Redesigning a minibinder against a putative pterin-4-alpha-carbinolamine dehydratase

A phenylalanine on a helix of the target, a putative pterin-4-alpha-carbinolamine dehydratase, lay where all three helices of a 92-residue minibinder met its surface. Nonpolar side chains surrounded it, with charged residues farther along the helix. All structures and changes in binding were computed, and none was checked by measurement.

Target sequence: MLCSCMGLAKLSDEQIQTALQDLEGWSVVDGKLHKEFQFSDFNEAFGFMARASMHIEKMNHHPEWFNVYNKLVVDLMTHDASGITENDTNLAKILNSL

Starting binder: EKKKKKKKKDDDDDDDDEAEREFIDVLRFLKRQLEQNLEYIGEDEVEKIARNAMKHLREYSDISDRVFKYFARKFTEFLKEEVREFKKKRKQ

In silico complex, binder last:
């Protein structure tokens, strides 16, 4: 059994596609959940990153992200599972709600 | 005046230390994002950007109001100086 205590088990392709139905703007790119967030200006992007960063630090589950001006690119995967887990889909849902 | 309240009474208060470390780590990350985006920030936008970010951090941080206000002021001063220096060096 892969550890399922907090969604550390690697999700199957079918599970990922099902999860994506509820994850507006997310897709699978190079084995990671991927979304490009677009904001009206840098202030909005920066405020989002500030809010997201506090959640991320408390979860201790850190995305790969890249910001230029009003664009934020986020990639999610779980290194220990060598793939996408429920931790990744849960964080994606949090990010869509901020 | 000769001794500021920079020394904590109990250095082994785990909750305060952890919350402060999380907050400082977030600030460090945000400072890096600012430094990478200085060309997109107008001098007249600095206080709005800093206030908005600090408002979001306040909502999710567990640090004391006194510590938060100190870092918020320092962060705003940092951003203002960085933007001012960047514009000065690049446009003039």
């Amino acid at each position: 059994m892969l550890c399922s205590c907090m969604g550390l088990a690697k999700l199957s392709d079918e599970q990922i596609q099902t999860a994506l139905q509820d994850l507006e703007g997310w897709s699978v790119v190079d084995g990671k959940l991927h979304k490009e967030f677009q904001f009206s200006d840098f202030n909005e992007a920066f405020g989002f990153m500030a809010r997201a960063s506090m959640h991320i630090e408390k979860m201790n589950h850190h995305p790969e992200w890249f910001n230029v001006y009003n664009k934020l690119v986020v990639d999610l995967m779980t290194h220990d599972a060598s793939g996408i887990t429920e931790n990744d889909t849960n964080l994606a849902k949090i990010l869509n709600s901020l | 005046e000769k001794k500021k309240k920079k020394k904590k009474k109990d250095d082994d208060d785990d909750d305060d230390d952890e919350a402060e470390r999380e907050f400082i780590d977030v600030l460090r990350f945000l400072k890096r994002q600012l430094e990478q985006n200085l060309e997109y920030i107008g001098e007249d936008e600095v206080e709005k950007i800093a206030r908005n970010a600090m408002k979001h951090l306040r909502e999710y941080s567990d640090i004391s109001d006194r510590v938060f206000k100190y870092f918020a002021r320092k962060f705003t001063e940092f951003l203002k100086e960085e933007v001012r220096e960047f514009k000065k060096k690049r446009k003039q």

That residue, target Phe46, met binder Leu30, Leu34, Ile49, Ala53 and Phe75. Target Arg51, Glu57 and Lys58 formed the charged end of the site. Each mutant carried substitutions in the working design, meaning the best binder so far, and replaced it only if predicted binding improved.

1. Q33I+Y60E was predicted to boost binding and became the working design. In the binder's first helix, Gln33 had touched target Met49, whereas Ile33 also reached Phe42 and Phe46, a good chemical match for a nonpolar side chain. In the second helix, Glu60 gave up the tyrosine's hydrogen bond to target Arg51 but formed one to His55 and a backbone hydrogen bond with Lys58. Either substitution could have supplied the gain.

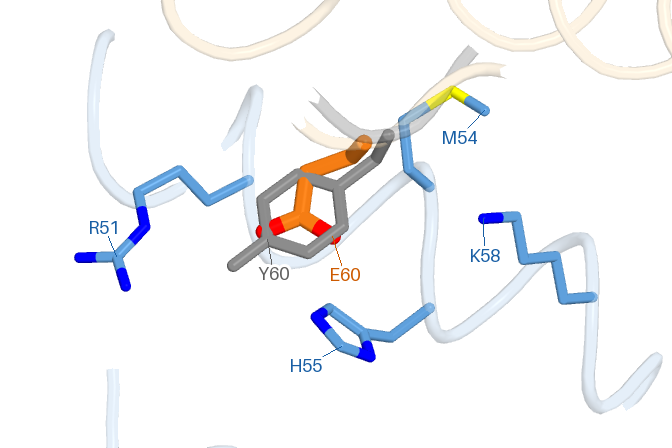
Y60E beside target Arg51, Met54, His55 and Lys58, with the old side chain gray, the new one orange and target residues blue. Throughout, dashed lines are the polar contacts of just the one model drawn; the description keeps to bonds found in a majority of the models.

2. L30N+D62N sharply diminished predicted binding. Binder Asn30 stayed against target Phe46 and Ala50 and added a hydrogen bond to Ser53, while loop residue 62 lost a marginal contact with target Lys58. Burying a polar amide in place of leucine probably cost more than the new bond repaid.

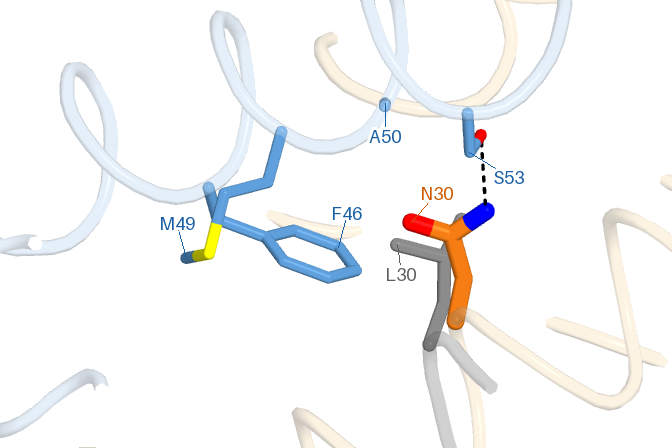
L30N with target Phe46, Met49, Ala50 and Ser53.

3. For L34M+L57R, binding was predicted to diminish greatly. Binder Met34 kept the leucine's partners, target Phe42 and Phe46. Leu57, however, had rested on target Ala50 and Met54, and Arg57 only grazed Met54. Binder Val26 and Glu60 also lost Met54, and the hydrogen bond to target His55 disappeared. A long, charged side chain may have unsettled this nonpolar patch, though Met34 could have contributed.

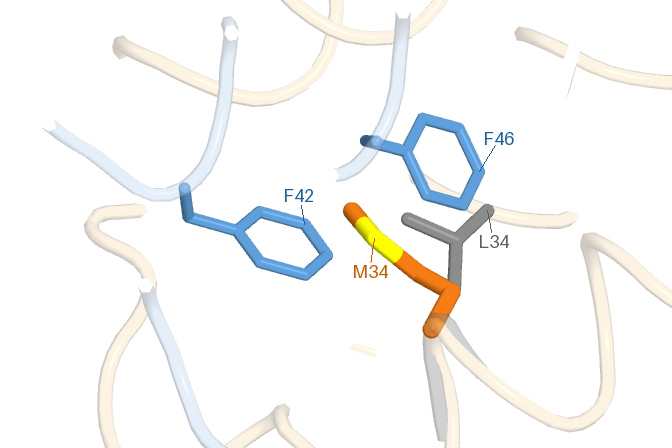
L34M against target Phe42 and Phe46.

4. V26G+E60W was expected to diminish binding severely. Binder Val26 had covered target Ser53, Met54 and Glu57, but glycine scarcely reached Ser53. Trp60 lay against target Met54 and His55 without the glutamate's hydrogen bonds. Lost packing, lost bonds and glycine's tendency to weaken helices were all plausible causes, and new contacts from binder Asn52 and His56 did not compensate.

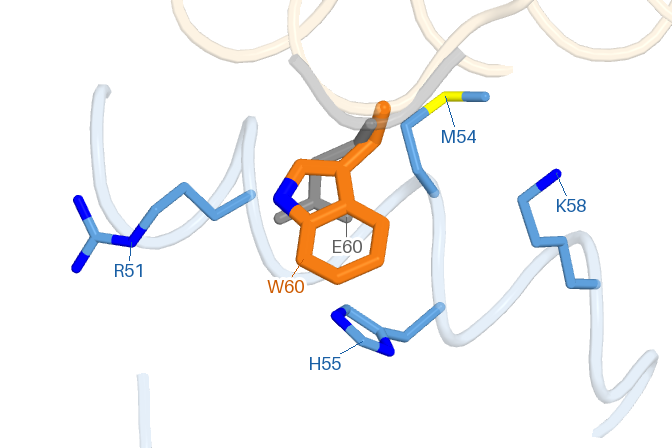
E60W near target Arg51, Met54, His55 and Lys58.

5. With K3R+E22F, modelled binding diminished. Binder position 3 had no lasting target contact in either form, and Phe22 touched target Glu57 as the glutamate had. Elsewhere, binder Ile33 traded target Phe42 for Trp65, and Glu60 lost its packing against target His55. An aromatic ring may have suited this charged edge poorly.

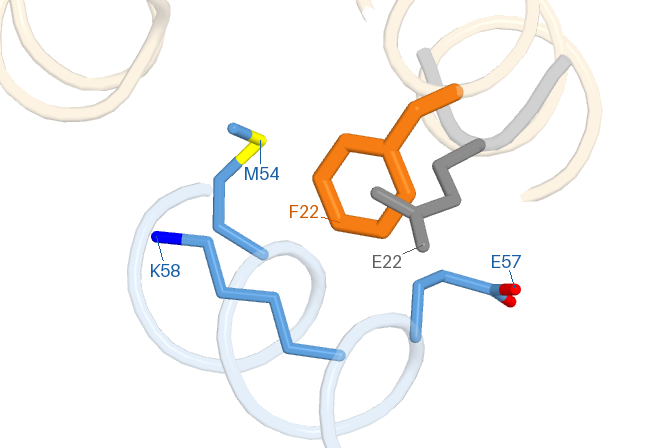
E22F beside target Met54, Glu57 and Lys58.

6. E22R+E60M left predicted binding about the same. Binder Arg22 lay along target Glu57 and Lys58, while Met60 contacted target Arg51, Met54 and His55 without hydrogen bonding. The added packing may have offset the lost bonds, which suggested that glutamate was not essential at position 60.

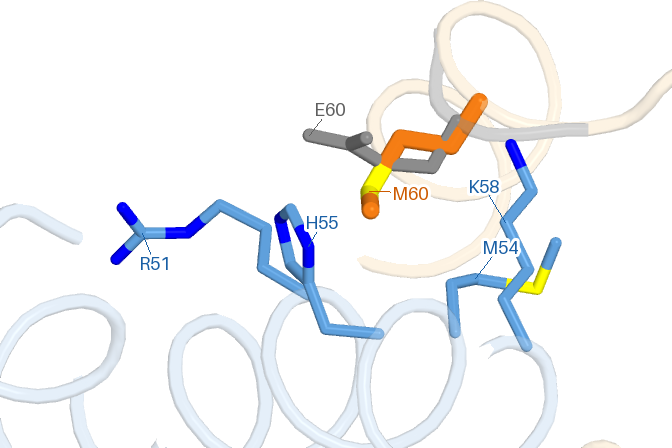
E60M with target Arg51, Met54, His55 and Lys58.

7. K2F+H56F made no appreciable difference to computed binding. Binder residue 2 still had no stable partner, and Phe56 sat over target Gly47 and Arg51 just as histidine had. One flat ring apparently served as well as another at this point in the second helix.

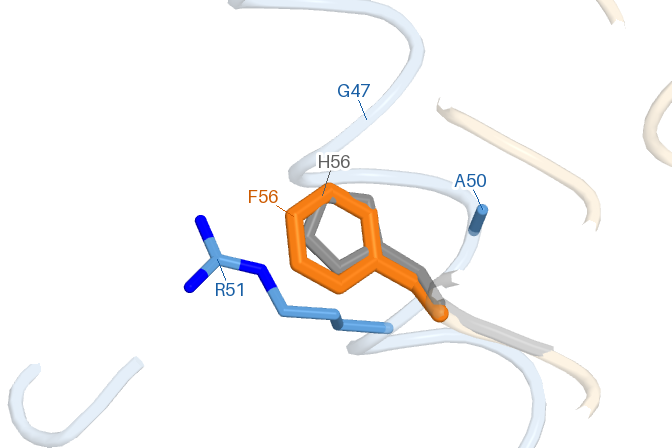
H56F near target Gly47, Ala50 and Arg51.

8. After D25E+E60S, predicted binding held steady. Binder Asp25 had sat close to the like charge of target Glu57, and Glu25 made contact with that residue but remained negative. Ser60 let go of target His55 while keeping Met54 and the backbone hydrogen bond with Lys58, so the His55 interaction appeared dispensable.

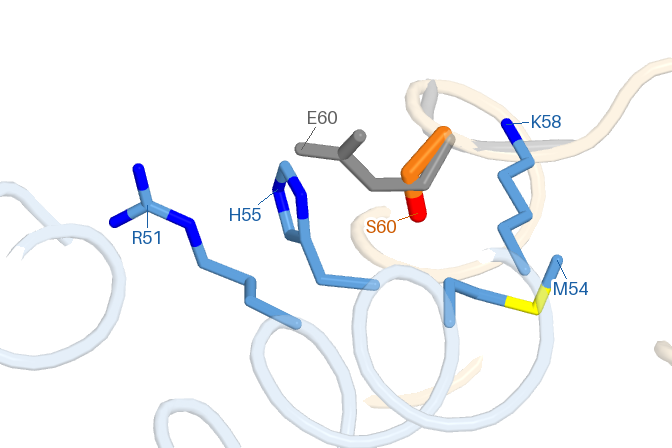
E60S beside target Arg51, Met54, His55 and Lys58.

9. K48Y+E60R was predicted to diminish binding substantially, even though binder Tyr48 and Asn52 gained hydrogen bonds to target Asn43. Arg60 lost the links to target His55 and Lys58 and lay against Arg51 and Met54. Because methionine and serine had been tolerated here, repulsion from Arg51 seemed a likelier cause than the missing bonds, although Tyr48 could not be excluded.

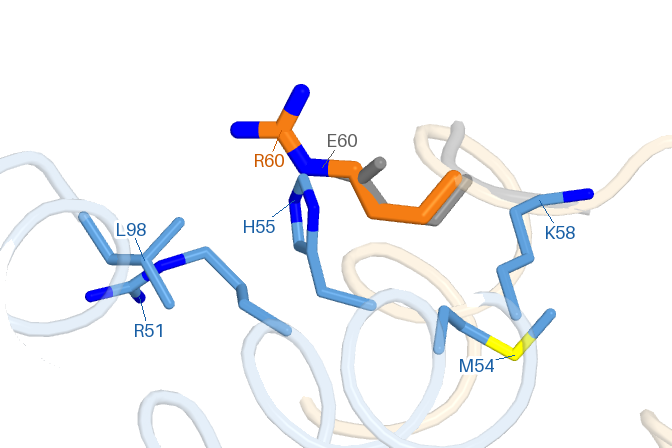
E60R among target Arg51, Met54, His55 and Lys58.

10. K2R+K3I was essentially neutral for predicted binding. Both positions lay in the binder's lysine-rich N-terminal tail and made no persistent contact with the target before or after, so their chemistry presumably had little to act on.

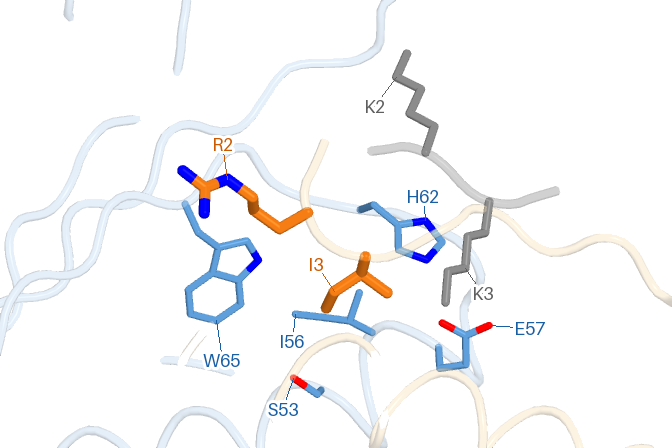
K2R+K3I, with the old binder laid onto the new pose, and target Ser53, Ile56, Glu57, His62 and Trp65.

11. L30M+N37L greatly diminished predicted binding, and the mutant could not be placed reliably on the target. In the working design, Leu30 had fitted against target Phe46 and Ala50, and Asn37 had hydrogen-bonded to target Asn67 and the backbone of Tyr69. A leucine side chain could not make those bonds, which offered one possible explanation, but there were no trustworthy new contacts to examine.

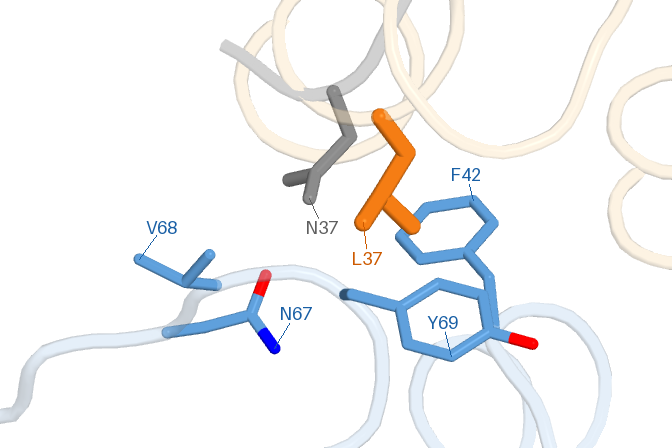
N37L, laid onto the earlier design's pose, with target Phe42, Asn67, Val68 and Tyr69.

12. For K3E+Y40A, the prediction was diminished binding. Binder Tyr40, at the end of the first helix, had spanned target Val68 and Tyr69, whereas alanine reached only Tyr69. Since binder residue 3 again had no regular partner, removal of the ring was the more probable cause.

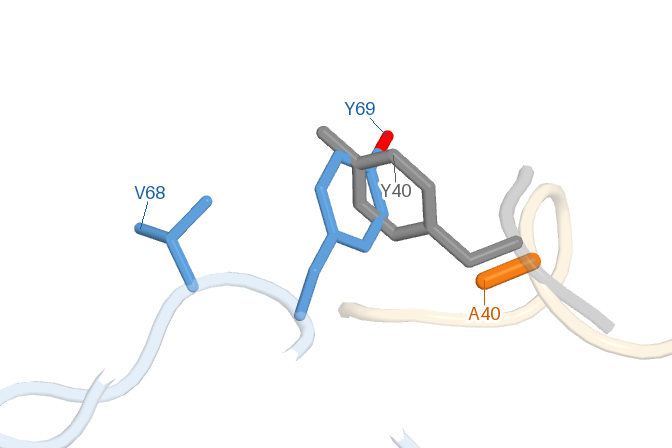
Y40A against target Val68 and Tyr69.

13. D25R+L34F boosted predicted binding, and both substitutions joined the working design. Binder Arg25 replaced a like-charge pairing with a salt bridge to target Glu57, something the Glu25 of mutant 8 could not do. Phe34 kept the contacts with target Phe42 and Phe46 and offered those rings a broader, aromatic surface. Both changes made chemical sense, but neither was tested alone.

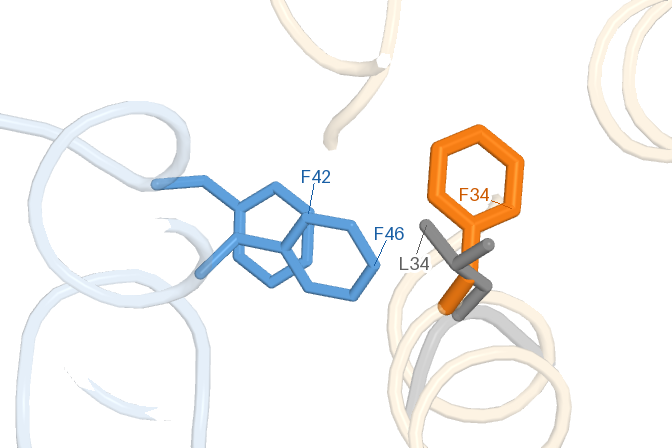
L34F against target Phe42 and Phe46.

14. V26A+K89R left computed binding level with the new working design. Binder Ala26 kept target Ser53 but lost Met54 and Glu57, which binder Ser61 and Glu22 respectively picked up. Residue 89, in the binder's third helix, made no lasting target contact. A smaller residue was thus acceptable at 26, hinting that mutant 4 had suffered from glycine in particular or from Trp60.

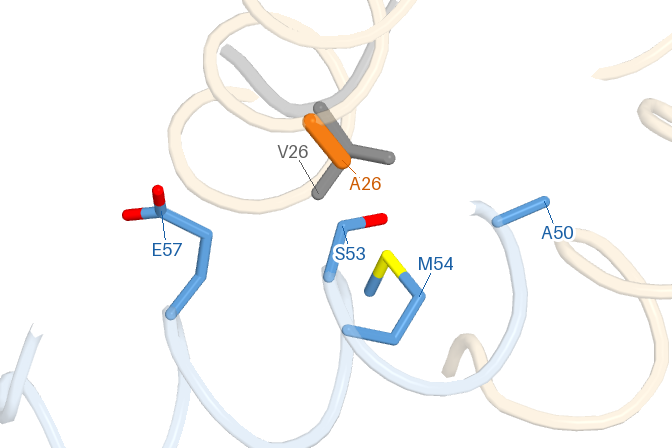
V26A with target Ala50, Ser53, Met54 and Glu57.

15. Y40V+S61I was predicted to diminish binding. Binder Val40 touched target Tyr69 but missed Val68, while loop residue Ile61 made firmer contact with target Met54 than serine had. Together with mutant 12, this suggested that position 40 needed enough reach to cover both Val68 and Tyr69.

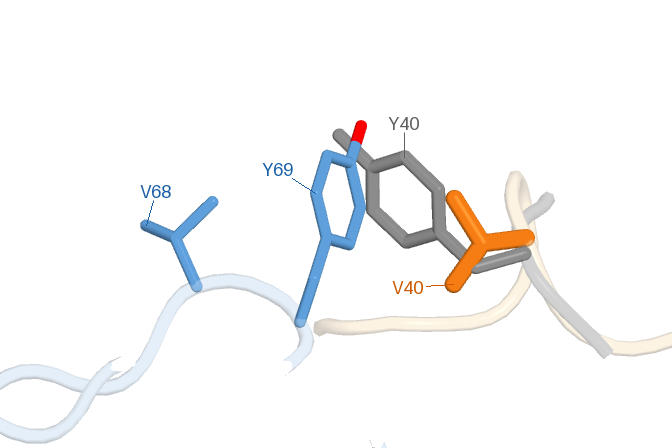
Y40V beside target Val68 and Tyr69.

16. With E22S+D62S, expected binding hardly moved. Binder Ser22 exchanged contact with target Lys58 for a hydrogen bond to Glu57, and Ser62 lost the aspartate's salt bridge to target Lys58. The new bond may have compensated, or the bridge may have been worth little, as is common at an interface's watery rim.

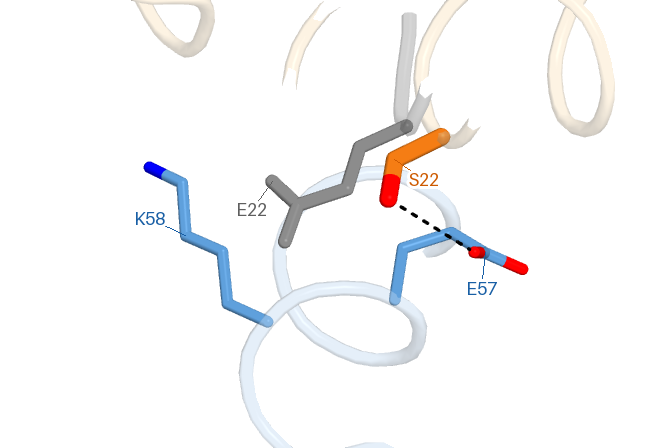
E22S near target Glu57 and Lys58.

17. I49S+L57A had little effect on predicted binding. Binder Ser49 only brushed target Phe42, Asn43 and Phe46, where isoleucine had packed, and Ala57 kept target Met54 but lost Ala50. New contacts may have made up the difference: binder His56 and Glu59 engaged target Arg51, and binder Leu79 reached target Phe46. Compared with mutant 3, shrinking residue 57 seemed easier to accommodate than introducing arginine.

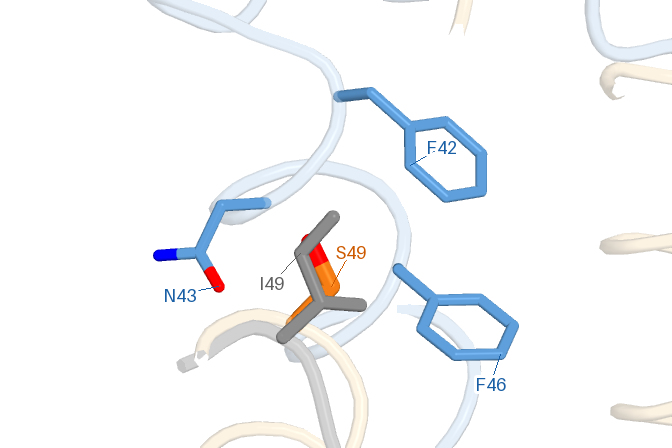
I49S with target Phe42, Asn43 and Phe46.

18. I33Q+H56N was predicted to leave binding much as it was. Binder Gln33 withdrew from target Phe42 and Phe46 to touch only Met49, and Asn56 retained target Gly47 and Arg51. This reversal cast doubt on Ile33 as the source of the gain in mutant 1, although Asn56 or the neighbouring Phe34 could have masked its loss.

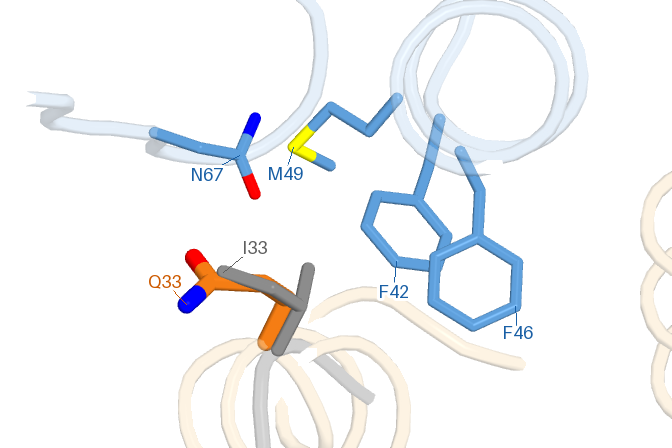
I33Q among target Phe42, Phe46, Met49 and Asn67.

The best design overall was mutant 13, which carried D25R+Q33I+L34F+Y60E and was predicted to bind far better than the starting binder.

Final binder: EKKKKKKKKDDDDDDDDEAEREFIRVLRFLKRIFEQNLEYIGEDEVEKIARNAMKHLREESDISDRVFKYFARKFTEFLKEEVREFKKKRKQ

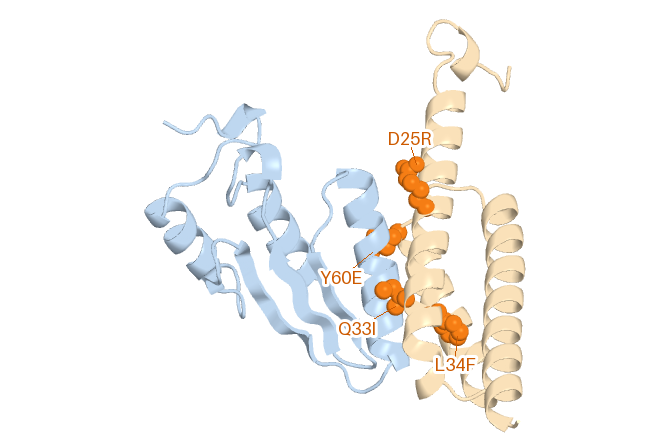
The whole final complex, with the target pale blue, the binder pale orange and the side chains that differ from the start as orange spheres.

The predictions favored a nonpolar core over target Phe42, Phe46, Met49 and Ala50, with leucine at binder position 30 and phenylalanine at 34. Beside it, they favored the hydrogen-bonding amide of binder Asn37 for target Asn67 and the Tyr69 backbone, and a large side chain such as Tyr40 across target Val68 and Tyr69. At the charged end they favored complementary partners: binder Arg25 for target Glu57, and Glu60 near target Arg51 and His55, with methionine or serine also tolerated at 60. Binder positions 33, 49 and 56 and the N-terminal tail appeared forgiving.

Because substitutions came in pairs, individual blame remained an inference. The predictions chiefly argued against a polar residue at binder position 30, loss of the amide at 37, small side chains at 40, glycine at 26, arginine at 57 or 60, and phenylalanine at 22.